# Nanobody design against an antitoxin VbhA domain

A tryptophan sits midway along one helix of this site, flanked by aliphatic and acidic side chains. The target is an antitoxin VbhA domain-containing protein from Nocardiaceae, and the binder is a 121-residue nanobody. All structures are computed, and every change in binding is a prediction rather than a measurement.

Target sequence: MTVEHLPEWTDIPAASDRINDLMRQDTALINEAARLLDAGHYTDDTVDQLQDIWAESIDVEAKLTKARAPELDWLHRT

Starting nanobody: QVQLVESGGGLVQAGGSLRLSCAASGYTDSIKFMGWFRQAPGKEREGVAAMYVDSGITLYADSVKGRFTISRDKGKNTVYLQMDSLKPEDTATYYCAASEGLRLPYNMDHWGQGTQVTVSS

Predicted structure:
Amino acid sequence: MTVEHLPEWTDIPAASDRINDLMRQDTALINEAARLLDAGHYTDDTVDQLQDIWAESIDVEAKLTKARAPELDWLHRT
Amino acid sequence: QVQLVESGGGLVQAGGSLRLSCAASGYTDSIKFMGWFRQAPGKEREGVAAMYVDSGITLYADSVKGRFTISRDKGKNTVYLQMDSLKPEDTATYYCAASEGLRLPYNMDHWGQGTQVTVSS
Repeated sequence: MTVEHLPEWTDIPAASDRINDLMRQDTALINEAARLLDAGHYTDDTVDQLQDIWAESIDVEAKLTKARAPELDWLHRT
Repeated sequence: QVQLVESGGGLVQAGGSLRLSCAASGYTDSIKFMGWFRQAPGKEREGVAAMYVDSGITLYADSVKGRFTISRDKGKNTVYLQMDSLKPEDTATYYCAASEGLRLPYNMDHWGQGTQVTVSS
């Protein structure tokens, strides 16, 4: 099984620093999960790590939703 | 193009059990991650259980470990949430969600309409 990795986040100049920081965190979490899945060794430790990544990604998504609400023009469409 | 339809919610006494179903239809061949989320009134949405479709790895929120079980049928377009030992704090609208790719953990691409679960004391 192969899980695609994302390229490193490139800041969007029109987005706030907070949104760009959150997107960077998000990209790193996706890539760590992809790395663990590609390793193919689904031990309890791997599952625990994926569990932690999933919990953190939900938190980052919530923060992104909150941060985007005041700055909704073209970012709302991405 | 992808539709998710939840079923199986209802009213149940504390200590009881429910089984939720989520049927996926339409353009489903790229779905990589499926899961259950819930939201109680006045609270933020939280992840409950999720599954990586290809590997079968399952993930659970700490609050439901040992009580809830996510599973998928052999036809691979339906996921289930078996909820045992239900508590009043499990009361929420439960949503099925699915993601197609690299944004699996946080950016679910498709959401169902939700099914209500109410646990009375």

Numbering is sequential along each chain, with no antibody scheme. Mutations are always in the binder, and each variant is built on and compared with the running best, initially the starting design.

## 1. Ala50Leu and Ile57Asn

In the binder's CDR2, Ala50 lies against target Trp54, and Ile57 against target Tyr42 and Leu50. The predicted verdict on Ala50Leu with Ile57Asn is destabilizing for binding. The variant has no reliable placement on the target. Leucine may crowd the tryptophan, or polar asparagine may suit its hydrophobic neighbors poorly.

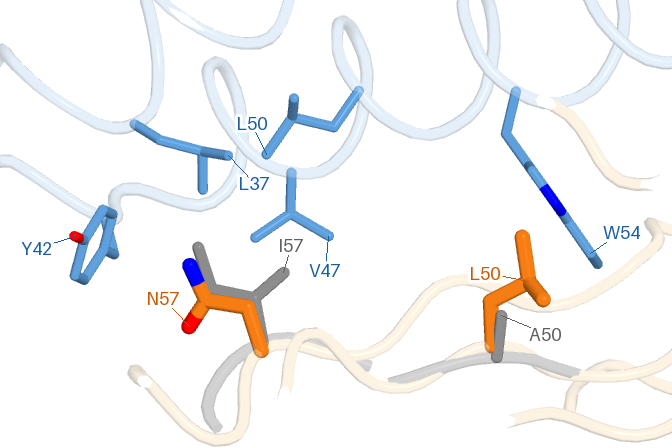
Ala50Leu and Ile57Asn overlaid on the earlier pose near target Tyr42, Leu50 and Trp54, with old side chains gray, new ones orange and target residues blue. Dashes in these pictures mark polar contacts in a single prediction; only those that persist from model to model count as bonds in the text.

## 2. Pro105Asp and Tyr106Thr

In CDR3, Pro105 touches target Trp54, while Tyr106 hydrogen-bonds to target Asp26 and contacts Ile30 and Ser57. This variant should bind about as well as the running best. Asp105 meets target Ser57 but sits near the like charges of Asp26 and Glu61, and Thr106 only grazes Glu61. The contacts do not explain this tolerance, and neither mutation is kept.

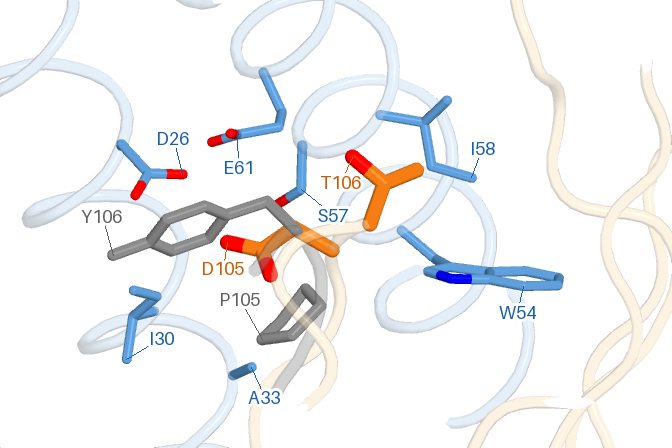
Pro105Asp and Tyr106Thr near target Asp26, Trp54, Ser57 and Glu61.

## 3. Leu102Ile and Arg103His

Binder Leu102 contacts target Val3, and Arg103 brushes target Ile30. With Leu102Ile and Arg103His, predicted binding holds steady. Ile102 reaches target Val3, Ile30, Ala34 and Leu37, His103 rests on Ile30, and neighboring CDR3 residues pick up Trp54 and Glu61. The extra contacts bring no clear gain, so the running best stands.

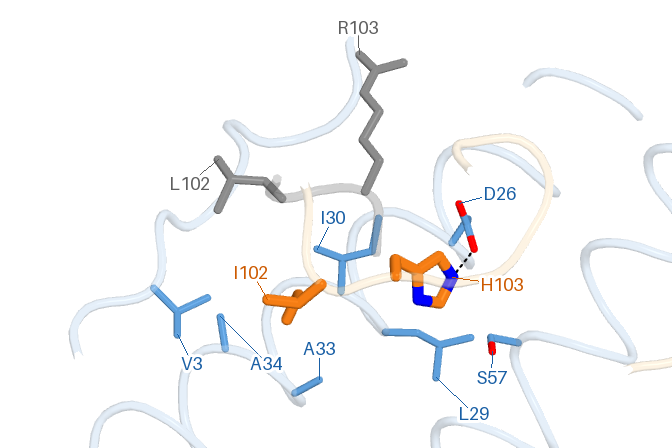
Leu102Ile and Arg103His near target Val3, Ile30 and Ala34, with the old binder overlaid on the new pose.

## 4. Leu59Ser and Tyr106Trp

Binder Leu59 spans target Leu50, Gln51 and Trp54, and Tyr106 sits among target Asp26, Ile30 and Ser57. The pair gives a worse predicted binder, with no dependable docking. Serine probably leaves the hydrophobic patch uncovered, though the bulkier tryptophan may also contribute.

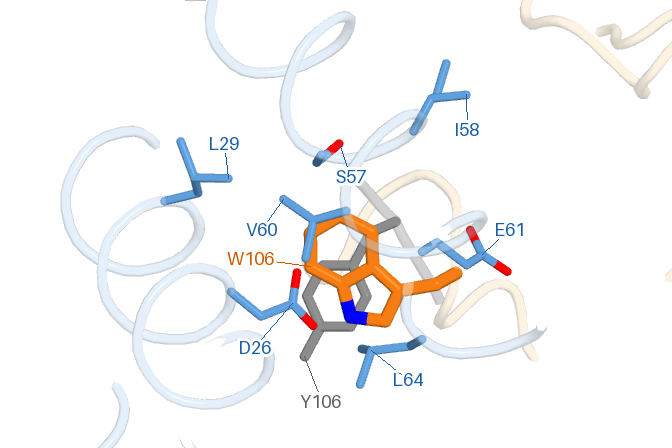
Tyr106Trp overlaid on the earlier pose near target Asp26, Ser57 and Glu61.

## 5. Tyr52Ser and Ser55Thr

The ring of binder Tyr52 covers target Leu37 and Leu50, while Ser55 touches target Tyr42. The computed verdict is destabilizing, and the binding geometry becomes uncertain. Losing the ring is the likelier cause, since threonine adds only a methyl group.

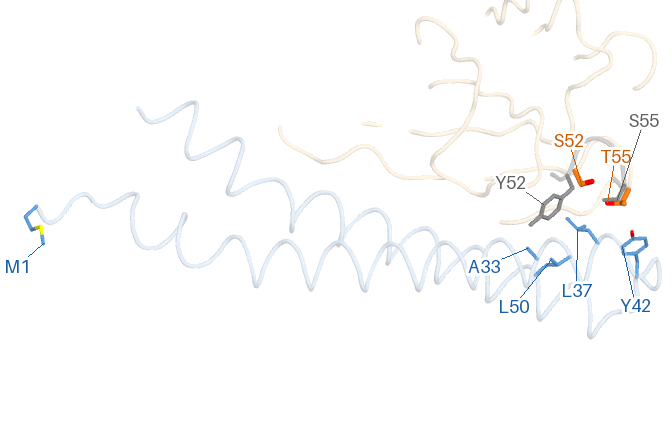
Tyr52Ser and Ser55Thr near target Leu37, Tyr42 and Leu50.

## 6. Ala50Leu and Tyr52Arg

These mutations replace the binder's alanine beside target Trp54 and its tyrosine on target Leu37 and Leu50. The variant is expected to bind less tightly than the running best. No convincing complex emerges. Arginine would bring charge to a nonpolar surface, and leucine may again be too large.

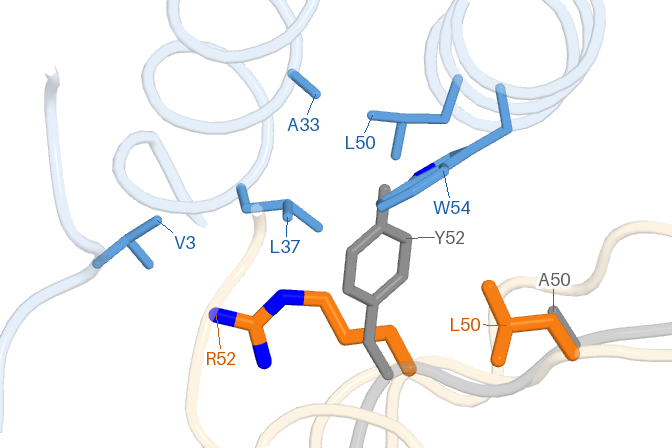
Ala50Leu and Tyr52Arg near target Leu37, Leu50 and Trp54.

## 7. Leu59Glu and Pro105Leu

Binder Leu59 and Pro105 both touch target Trp54, and Leu59 also meets Leu50 and Gln51. With Leu59Glu and Pro105Leu, modelled binding weakens and the pose is unresolved. Burying a carboxylate against the target's leucine and tryptophan is plausibly costly, but the effect of Leu105 cannot be separated.

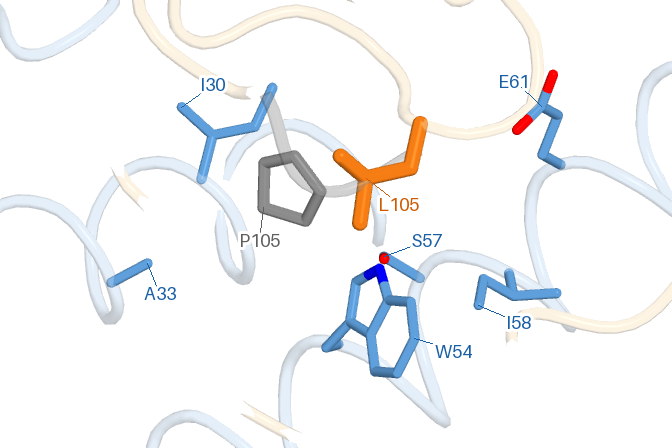
Pro105Leu overlaid on the earlier pose near target Trp54, Ser57 and Glu61.

## 8. Tyr52Asn and Ser55Leu

Binder Tyr52 rests on target Leu37 and Leu50, with Ser55 against target Tyr42. The prediction is a worse binder, lacking a trustworthy pose. As with serine and arginine, a nonaromatic residue at binder position 52 accompanies the loss, so leucine at 55 is not necessarily responsible.

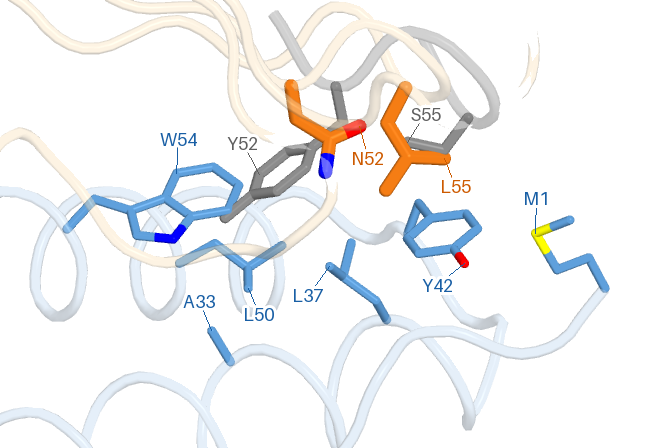
Tyr52Asn and Ser55Leu near target Leu37, Tyr42 and Leu50.

## 9. Ala50Trp and Leu59Trp

Binder Ala50 and Leu59 both lie against target Trp54. The double tryptophan is predicted to destabilize binding, and the nanobody finds no settled position. Hydrophobicity alone seems insufficient, perhaps because the large rings fill the space the target's own tryptophan needs.

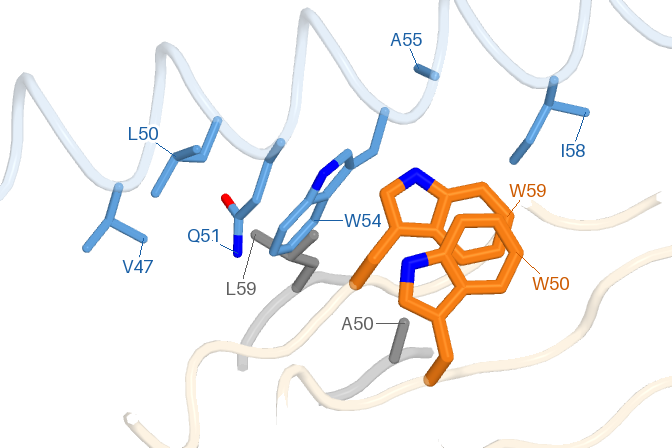
Ala50Trp and Leu59Trp near target Leu50, Gln51 and Trp54.

## 10. Leu59Asp and Asn107Gly

Binder Leu59 covers target Leu50, Gln51 and Trp54, whereas Asn107 only skims target Glu61. This variant should bind less tightly than the running best. Its placement is unreliable, as with every replacement of Leu59 so far, which points to that leucine without isolating it.

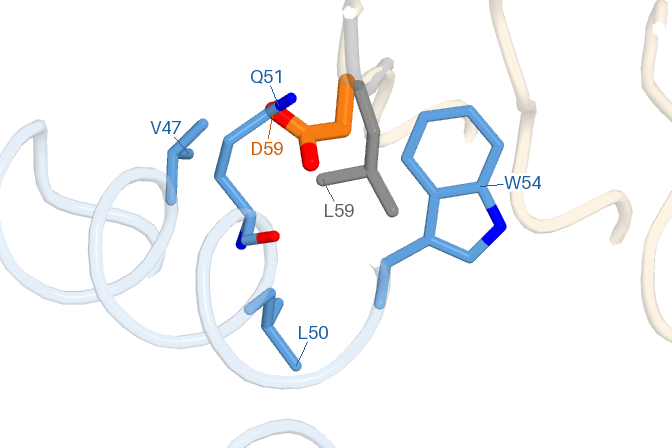
Leu59Asp overlaid on the earlier pose near target Leu50, Gln51 and Trp54.

## 11. Ile57Tyr and Leu102Tyr

Binder Ile57 contacts target Tyr42 and Leu50, and Leu102 contacts target Val3. With both changed to tyrosine, predicted binding weakens. No credible pose is available to show why, though either ring might fit poorly where a branched side chain sat.

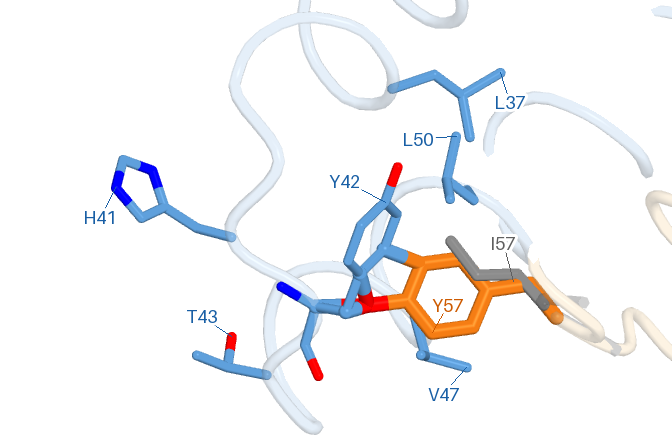
Ile57Tyr near target Leu37, Tyr42 and Leu50.

## 12. Ser55Tyr and Pro105Gly

Binder Ser55 touches target Tyr42, and Pro105 touches target Trp54. Together these mutations give a better predicted binder, which becomes the running best.

The pose shifts. Tyr55 spreads across target Met1, Val3, Leu37 and Tyr42, and the Gly105 backbone hydrogen-bonds to target Glu61. Binder Arg103 gains a salt bridge with target Asp26, while Leu104 leans on target Trp54 and hydrogen-bonds to it through the backbone. The ring probably covers more nonpolar surface while glycine lets CDR3 resettle, but neither is tested alone.

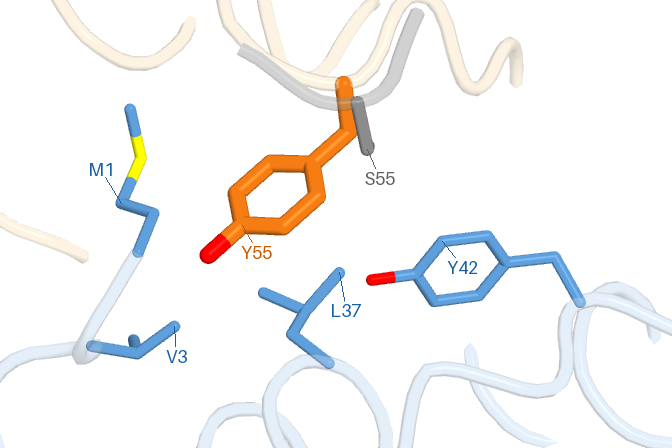
Ser55Tyr near target Met1, Val3, Leu37 and Tyr42.

## 13. Leu102Lys and Tyr106Leu

In the shifted pose, binder Leu102 contacts target Val3, Ile30 and Ala34. Tyr106 lies on target Glu61 and Ala62, with a backbone hydrogen bond to Glu61. The computed verdict is strongly stabilizing, and both mutations join the running best.

Lys102 meets target Leu6, while Leu106 keeps the backbone bond and the Ala62 contact. Binder Arg103 now also lies against target Glu61. Binder Leu104 gains target Ile30 and a backbone bond to Glu61 but stops leaning on Trp54, and binder Tyr52 loses target Leu50. The benefit may come from CDR3 seating better around Glu61, as the lysine shows no salt bridge.

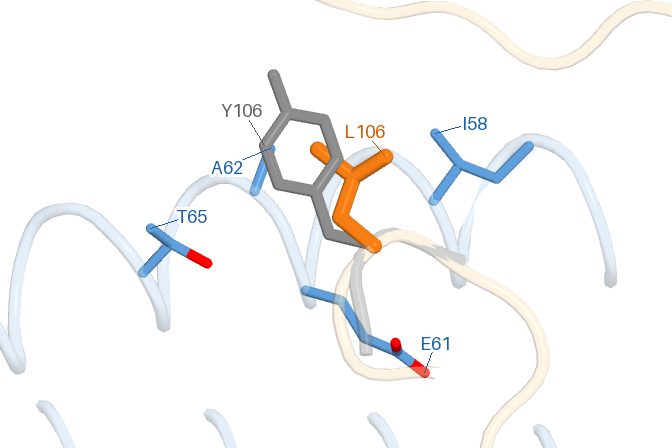
Tyr106Leu near target Ile58, Glu61, Ala62 and Thr65.

## 14. Lys32Gln and Tyr52Phe

Lys32 in CDR1 has no lasting target contact, and binder Tyr52 touches target Leu37. This variant should bind about as well as the running best, which is retained. Gln32 contacts target Thr2 and Val3 and hydrogen-bonds to their backbone, while Phe52 meets target Val3, Leu37 and Leu50. This suggests that the ring at binder position 52 matters more than its hydroxyl.

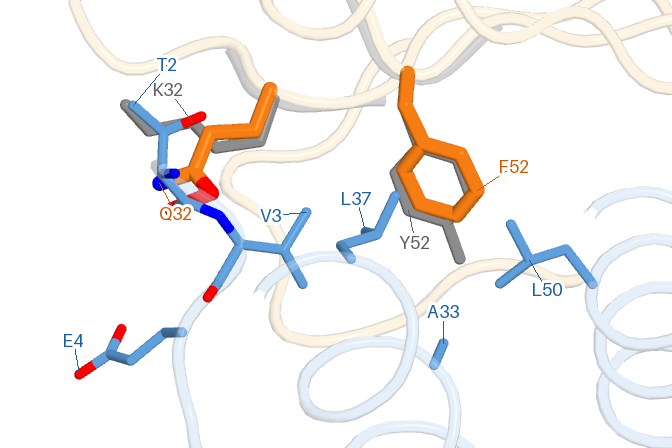
Lys32Gln and Tyr52Phe near target Thr2, Val3, Leu37 and Leu50.

## 15. Lys32Gln and Arg103Lys

Binder Lys32 has no stable partner, while Arg103 forms a salt bridge with target Asp26 and lies against Glu61. With Lys32Gln and Arg103Lys, predicted binding weakens.

Neither new side chain holds a contact. Binder Leu106 gains contact with target Glu61, but Leu104 and Gly105 lose their backbone bonds to it. Since Lys32Gln was tolerated before, the likely cause is losing arginine's broad guanidinium group, which charge alone does not seem to replace in this pose.

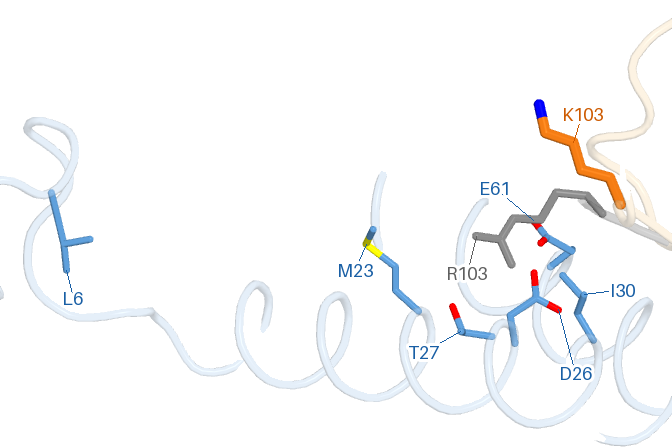
Arg103Lys near target Asp26, Ile30 and Glu61.

## 16. Tyr52Phe and Gly101Lys

Binder Tyr52 contacts target Leu37, and Gly101 grazes target Ile30. The prediction is a far worse binder.

Phe52 meets target Leu37 and Leu50, Lys101 only brushes target Glu4, and binder Leu106 picks up target Glu61. Binder Arg103 loses Glu61, and Leu104 loses target Ile30 and its backbone bond to Trp54. As Phe52 was tolerated earlier, the loop probably needs glycine's small size or flexibility.

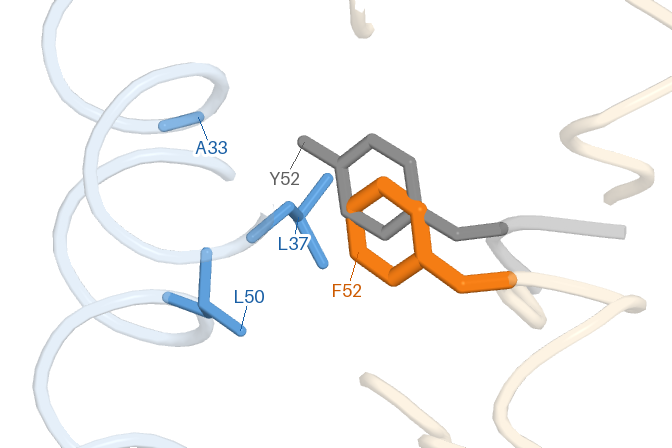
Tyr52Phe near target Ala33, Leu37 and Leu50.

## 17. Phe33Leu and Arg103Ala

Phe33 in CDR1 rests on target Trp54, and binder Arg103 engages target Asp26 and Glu61. The predicted verdict is strongly destabilizing.

Neither replacement keeps a steady contact. Binder Phe37 loses target Trp54, and Leu104 and Gly105 lose their backbone bonds to target Glu61, although Lys102 reaches target Glu4. Both the aromatic contact and the salt bridge disappear, so the cost may be shared.

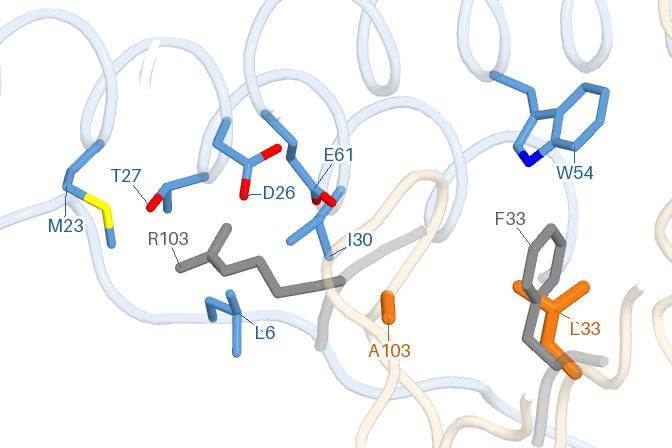
Phe33Leu and Arg103Ala near target Asp26, Trp54 and Glu61.

## The best design

The overall best is variant 13, carrying Ser55Tyr, Leu102Lys, Pro105Gly and Tyr106Leu. It is predicted to bind far better than the start, with moderate confidence in its interface.

Final nanobody: QVQLVESGGGLVQAGGSLRLSCAASGYTDSIKFMGWFRQAPGKEREGVAAMYVDYGITLYADSVKGRFTISRDKGKNTVYLQMDSLKPEDTATYYCAASEGKRLGLNMDHWGQGTQVTVSS

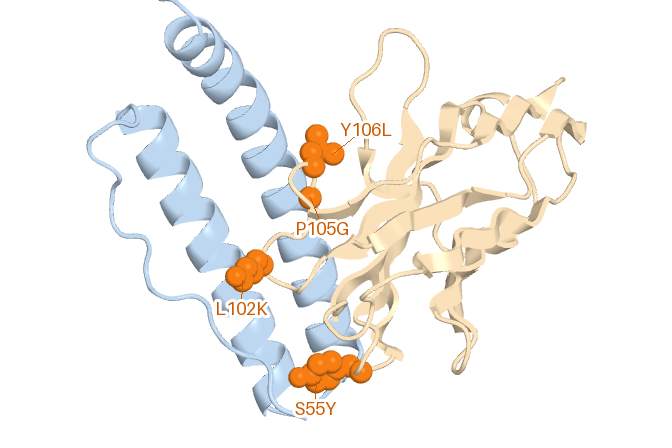
The final complex, with the target pale blue, the binder pale orange and side chains that differ from the start as orange spheres.

## What this target wants

The predictions favor a close-fitting hydrophobic surround for target Trp54, supplied by binder Phe33, Phe37, a small Ala50 and Leu59. Beside it, target Leu37, Tyr42 and Leu50 suit an aromatic ring at binder position 52, tyrosine at 55 and isoleucine at 57.

The target's acidic residues favor Arg103 paired with Asp26, and the backbone of binder residues 104 to 107 bonded to Glu61. The best loop has glycines at 101 and 105, lysine at 102 and leucine at 106.

All mutations come in pairs, so single-position preferences are inferences. With that caveat, the predictions argue against bulk at binder positions 50 and 101, nonaromatic polar residues at 52, polar or oversized residues at 57 and 59, and replacing Phe33 or the salt-bridged Arg103.